# Mutating a minibinder against a DNA alkylation repair enzyme

Target, a DNA alkylation repair enzyme: MEAPEILAALRTQANPVDVAGMARYGISTNGTLGVPVKALRELAKSIGRDHRLALDLWDSGIHEARILATIIDDPALVTKRQMDRWARDFDSWDVCDQACQNLFRYTPHAWEMAAKWSAARPEFVRRTGFALMAGLAVKSKSAPREYFESFLPLIAAASTDPRNMVKKSVAWARRTVTHRLAMSNS

Starting minibinder, 63 residues: MSIDYDDLTEEEKFLYWFAQYLGVDDDDFSELLEAFRNSPFPLDDDGRGMDAYIFVLDWLARQ

This is the structural model for those sequences.
């Protein structure tokens, strides 16, 4: 399927009640259709993995198309330049968190980019660093303990950032990384 | 056992909304709710929806 057909399909599922709910919780309504993530995952099953299509969907600027792009992209084809570009494009914390969970943590660049972004000045880019640390900590059973230990000073350095987008992600990373280190006992 | 929406606290209604949005089945919501009630995880007055979303997303990732 091509991006126009997918965007048309998303528009048939648009729901103004869900847009109002998203706005209530602080999710950006700019470019938002009101399609729940559950529905995006169902649509993604019919698409599979498609890197070129993911790039086209992201470029639409539509909120749900960007989340869908993070679900259908191929982590092996994602580049650091793409990750930086998408992180700079974030205008809503939920798209940031979905990108980390669905895509970024499965790329070969995840560890490097988490550390790099944790020091960034733009609030959503910095949030992405810590959201990615959380995603890496939840499921990674084989990663060496030293990799998670290396996140602790980065988390500490950001603990004084007063911006809510960063503060919440720093707390998330602290909880998940310290929990993972407690479980690994190595 | 079905959950009566009117018996949920205001914080738990935020949790319920994001559970539906993210695709937590009704059968699984009682487990998510129990995990939340037994958790020291705070929902701050500032960013309450974001805190609820993070809890649900993190819970799903652990399933």

The binder's first helix lay against target M22, Y25, I27 and P36 to K38. Its third helix crossed target W93, K168 and W172, while the preceding loop reached target N164, K168 and R175.

Every structure and effect described here was computed by a predictive model, not measured. Each mutant was built on the running best, initially the starting design. Residues belong to the binder unless marked as the target's.

## 1. D46Q, G49E, M50I, L57V

D46 hydrogen-bonded to target N164, and G49 grazed target Y25 and W93. M50 sat against target W93, M165 and K168, and L57 against target Q101 and W172. Judged against the running best, this mutant's predicted hold was looser. I50 and V57 kept those partners and E49 met target Y25, but Q46 lost the bond to target N164, one possible cause.

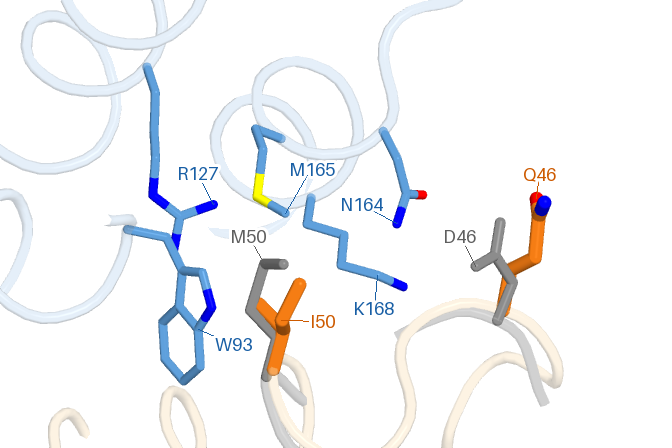
M50I and D46Q near target W93, N164 and K168, with old side chains gray, new ones orange and target residues blue. Throughout, dashed lines are the polar contacts of just the one model drawn; the text goes by what most predictions agree on, which may be fewer bonds.

## 2. M50Y, Y53M

Both original residues leaned on target W93, and Y53 also touched target D94 and hydrogen-bonded to target Q98. After these mutations, the binder was predicted to bind far more loosely. It could not be placed reliably. Perhaps a rigid ring fitted poorly where methionine could bend, while M53 lacked tyrosine's bonding hydroxyl.

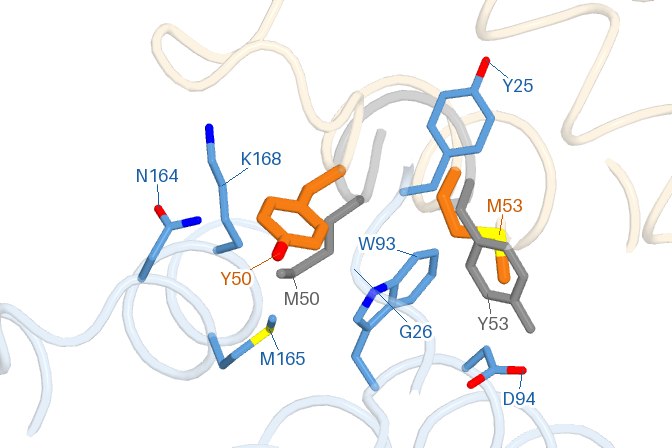
M50Y and Y53M near target W93, D94 and M165.

## 3. D51E, A61L, R62Y, Q63L

D51 formed a salt bridge with target K168, A61's backbone bonded to target K139, R62 touched target V138, and Q63 had no lasting partner. The mutations made the binder bind worse in the model. Those contacts survived, and L61 added packing against target Q101 and V138, so the contacts left the decline unexplained.

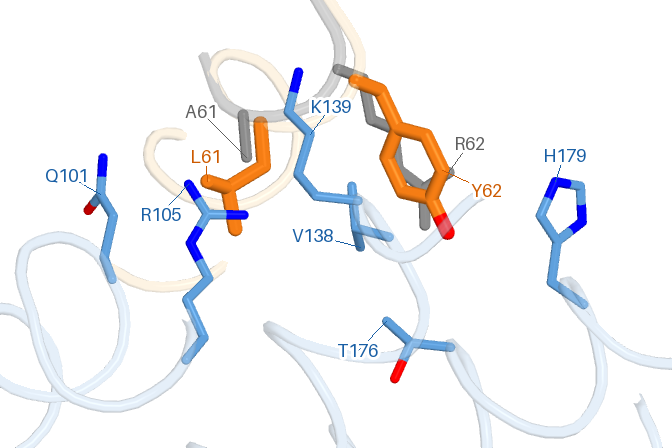
A61L and R62Y near target Q101, V138 and K139.

## 4. F14L, M50G

F14 rested on target Y25, and M50 among target W93, M165 and K168. Versus the running best, this mutant was predicted to be much the weaker binder. L14 still met target Y25, but G50 only brushed target W93, and D46's backbone bond to target K168 disappeared. Glycine probably left a gap and may have destabilized the helix, although its effect was not isolated.

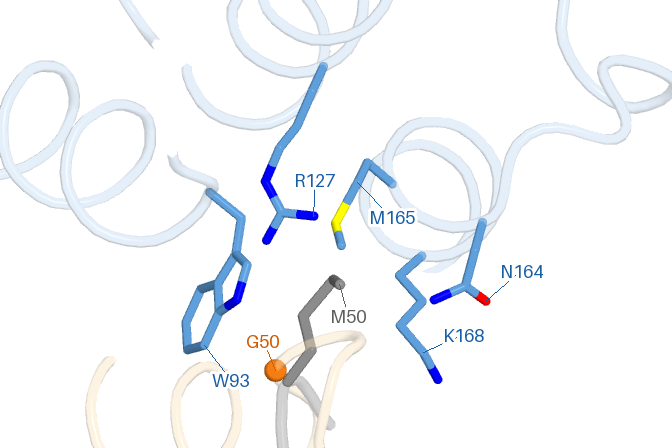
M50G near target W93, M165 and K168.

## 5. L22I, F41Y, D46R, A61V

L22 touched target V37 and F41 target R175, while D46 bonded to target N164 and A61 to target K139. The mutant's modelled grip was looser than the running best's. Y41 kept its partner, but I22 made only glancing contact, both bonds vanished, and L57 left target W172. Arginine near target K168 may also have brought charge repulsion.

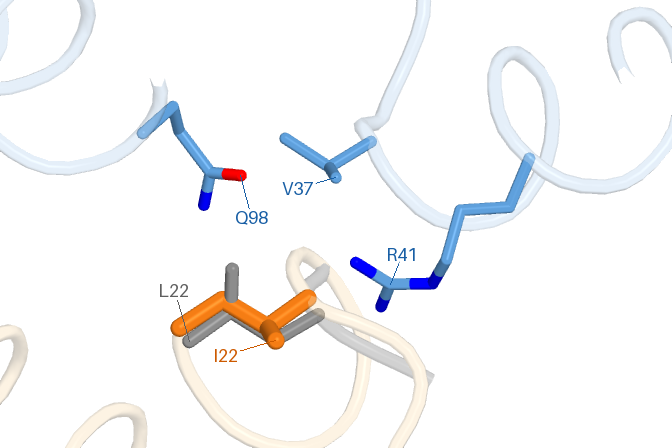
L22I near target V37, R41 and Q98.

## 6. G23W, R62N

G23, just past the first helix, skimmed target K38, and R62 lay on target V138. After these mutations, binding was expected to be far looser. W23 pressed against target K38, but Y21 lost its backbone hydrogen bonds to target V37 and K38, and N62 found no stable partner. Replacing flexible glycine with a bulky residue plausibly displaced the helix end.

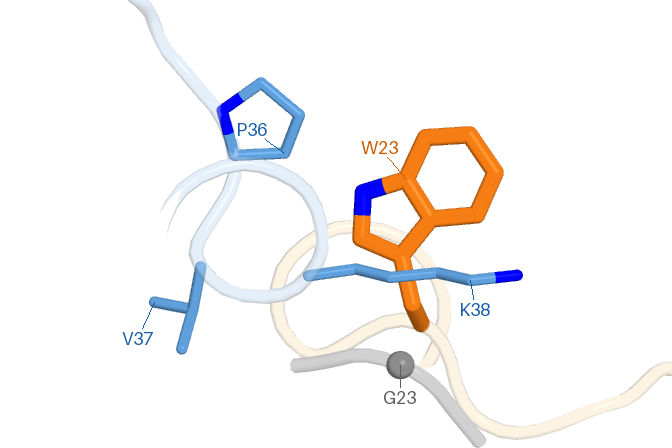
G23W near target P36, V37 and K38.

## 7. Y21L, D44S, I54M, R62L

Y21 contacted target M22, P36 and V37, and D44 paired with target K168. I54 touched target W172, and R62 target V138. Together the mutations worsened predicted binding. M54 and L62 kept their partners, but L21 packed only against target P36 and lost the backbone bond to target K38. S44 reduced the salt bridge to a hydrogen bond. Either loss could have mattered.

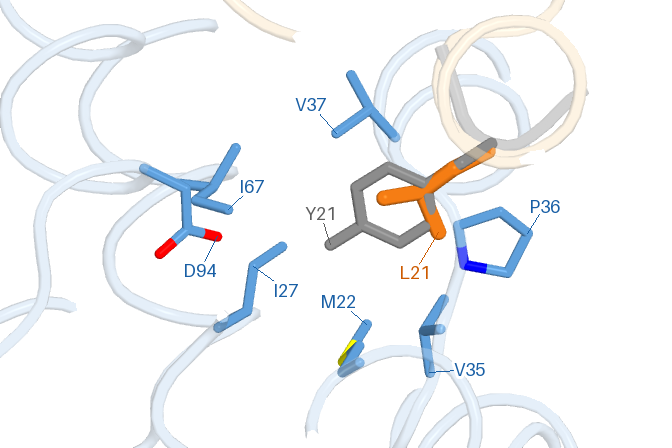
Y21L near target M22, P36 and V37.

## 8. Y21H, D58T

Y21 lay against target M22, P36 and V37, and D58 hydrogen-bonded to target W172. Versus the running best, this mutant was the stronger predicted binder, and both mutations were carried forward. H21 lost target M22 but retained its other packing and backbone bonds, and T58 still bonded to target W172. Elsewhere, F18 reached target W93 and R62 hydrogen-bonded to target H179. A subtle reseating may explain the gain, which neither mutation could claim alone.

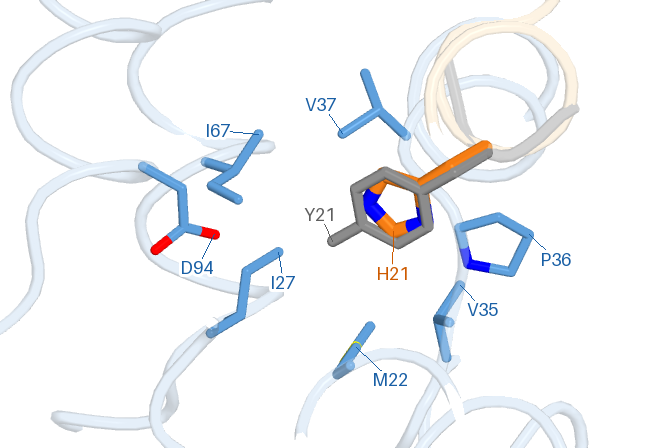
Y21H near target M22, P36 and V37.

## 9. F14L, H21D, Y53N, R62S

F14 met target Y25, H21 target P36 and V37, Y53 target W93, D94 and Q98, and R62 target H179. Judged against the running best, the computed hold was far looser. D21 preserved the backbone bonds, but N53 retained only target W93 and S62 disengaged. The smaller side chains probably covered too little surface.

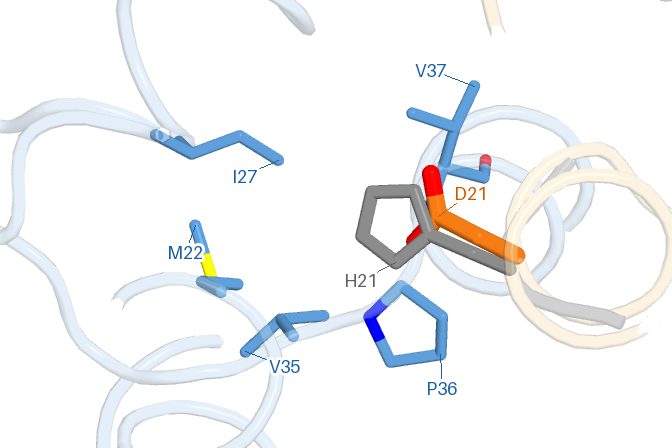
H21D near target M22, P36 and V37.

## 10. F14Y, W17Y, F41Y, D44E

F14 and W17 shared target Y25, with W17 also covering target G21 and M22. F41 touched target R175, and D44 paired with target K168. After these mutations, the binder was predicted to bind tighter and became the running best. Those contacts persisted, and Y17 added a hydrogen bond to the backbone of target M22. H21 regained target M22 and I54 reached target K168, though F18 left target W93. Adding a bond while preserving rings and charge may have helped, but no mutation was tested alone.

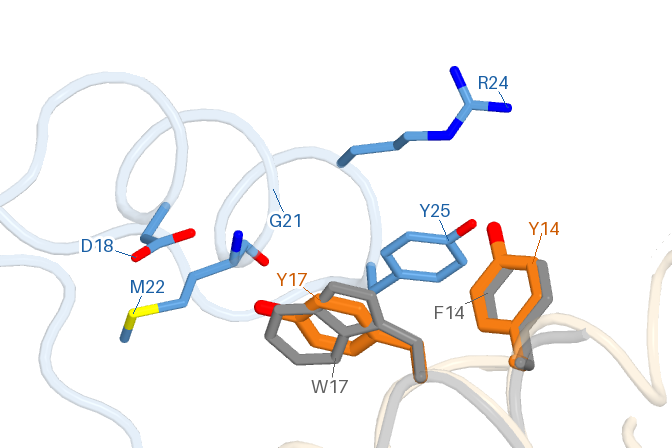
W17Y and F14Y near target G21, M22 and Y25.

## 11. S30H, R62Y

S30, in the second helix, had no regular partner, while R62 bonded to target H179. The mutations left predicted binding about the same, and neither was kept. H30 remained unengaged, Y62 traded target H179 for V138, and Y5 bonded to target Y25. Gains and losses may have balanced.

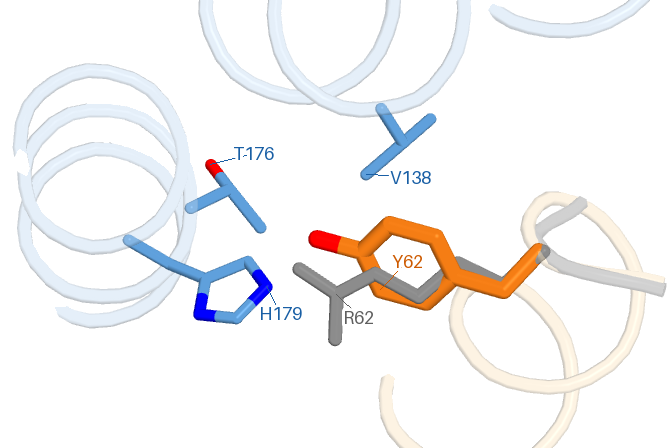
R62Y near target V138, T176 and H179.

## 12. D46F, G49M

D46 bonded to target N164 and K168, and G49 lightly touched target Y25 and W93. Versus the running best, this mutant was computed to be a far weaker binder. F46 lay against target N164 and K168, and M49 against target Y25 and G26. However, the bond to target N164 and E44's salt bridge were gone, suggesting that hydrophobic bulk could not replace the loop's polar interactions.

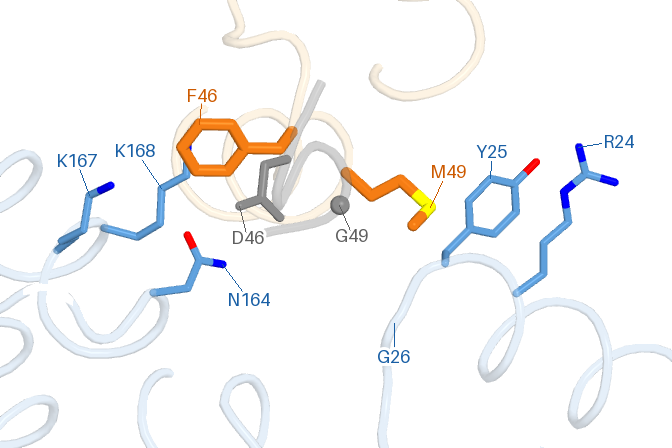
D46F and G49M near target Y25, N164 and K168.

## 13. F18N, E44D, M50R, I54R

F18 covered target Y25 and I27. E44, M50 and I54 surrounded target K168, with M50 also on target W93 and I54 on target W172. The predicted hold was far looser than the running best's. No dependable binding arrangement emerged. Aspartate had bridged from position 44 before, so likelier causes were lost hydrophobic packing and positive charges beside the target's lysine.

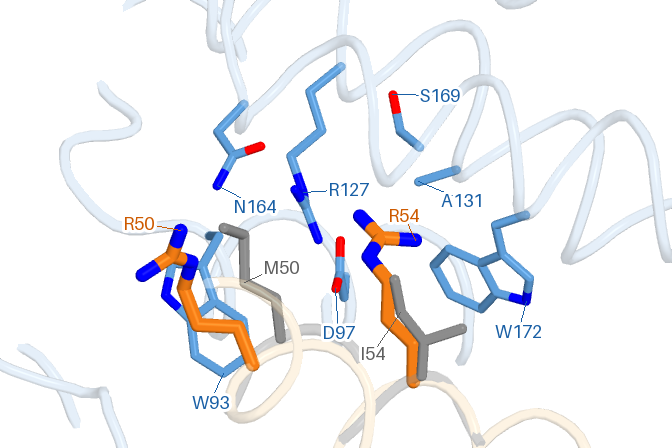
M50R and I54R, overlaid on the earlier design's pose, near target W93, R127 and W172.

## 14. E11D, F18M

E11 made no sustained contact, and F18 rested on target Y25 and I27. After these mutations, the binder was expected to bind about as before, so the running best stood. D11 stayed free, and D46's hydrogen bonds rearranged. M18 kept both partners, suggesting that a flexible hydrophobic chain could stand in for the ring.

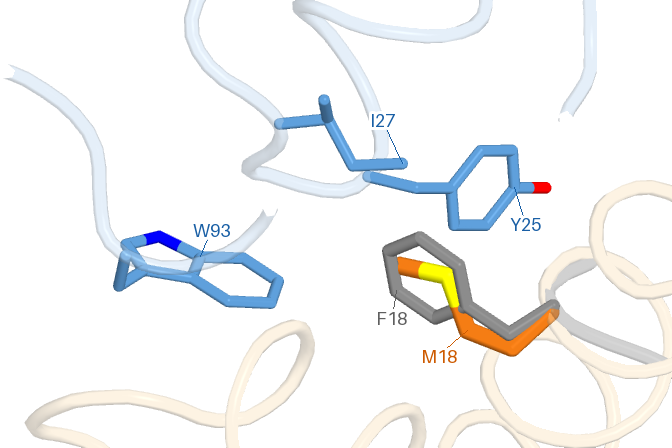
F18M near target Y25, I27 and W93.

## 15. F18M, R62Y

F18 contacted target Y25 and I27, and R62 bonded to target H179. The mutations made no clear difference to modelled binding and were not retained. M18 again kept its partners, while Y62 lay against target V138 and H179, perhaps offsetting the lost hydrogen bond.

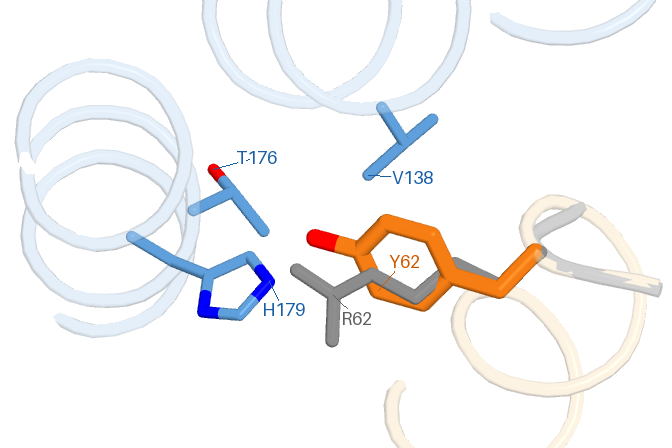
R62Y beside target V138, T176 and H179.

## The final design and what the target wants

The best design overall was mutant 10: MSIDYDDLTEEEKYLYYFAQHLGVDDDDFSELLEAFRNSPYPLEDDGRGMDAYIFVLTWLARQ

It carried F14Y, W17Y, Y21H, F41Y, D44E and D58T, and was predicted to bind better than the starting design, with a confidently modelled interface.

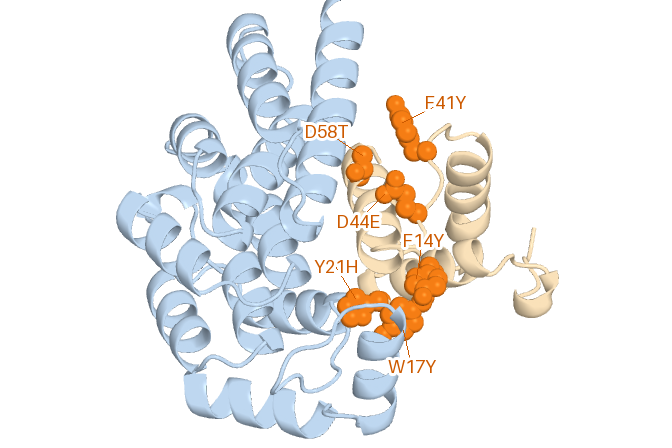
The final complex, with the target pale blue, the binder pale orange and side chains that differ from the start as orange spheres.

Because mutations came in groups, preferences at single positions remain inferences. On the first helix, the predictions favored tyrosines at 14 and 17 and phenylalanine or methionine at 18, all around target Y25. They also favored H21, L22 and G23, with position 21's backbone bonded to target V37 and K38.

Around target K168, they favored acidic residues at 44, 46 and 51, with D46 bonding to target N164. On the third helix, they favored M50 and Y53 against target W93, and hydrophobic I54 and L57 plus hydrogen-bonding T58 against target W172. Position 62 tolerated arginine or tyrosine.

The predictions disfavored mutants that replaced D46, M50 or Y53, added bulk at G23 or G49, or put positive charge beside target K168.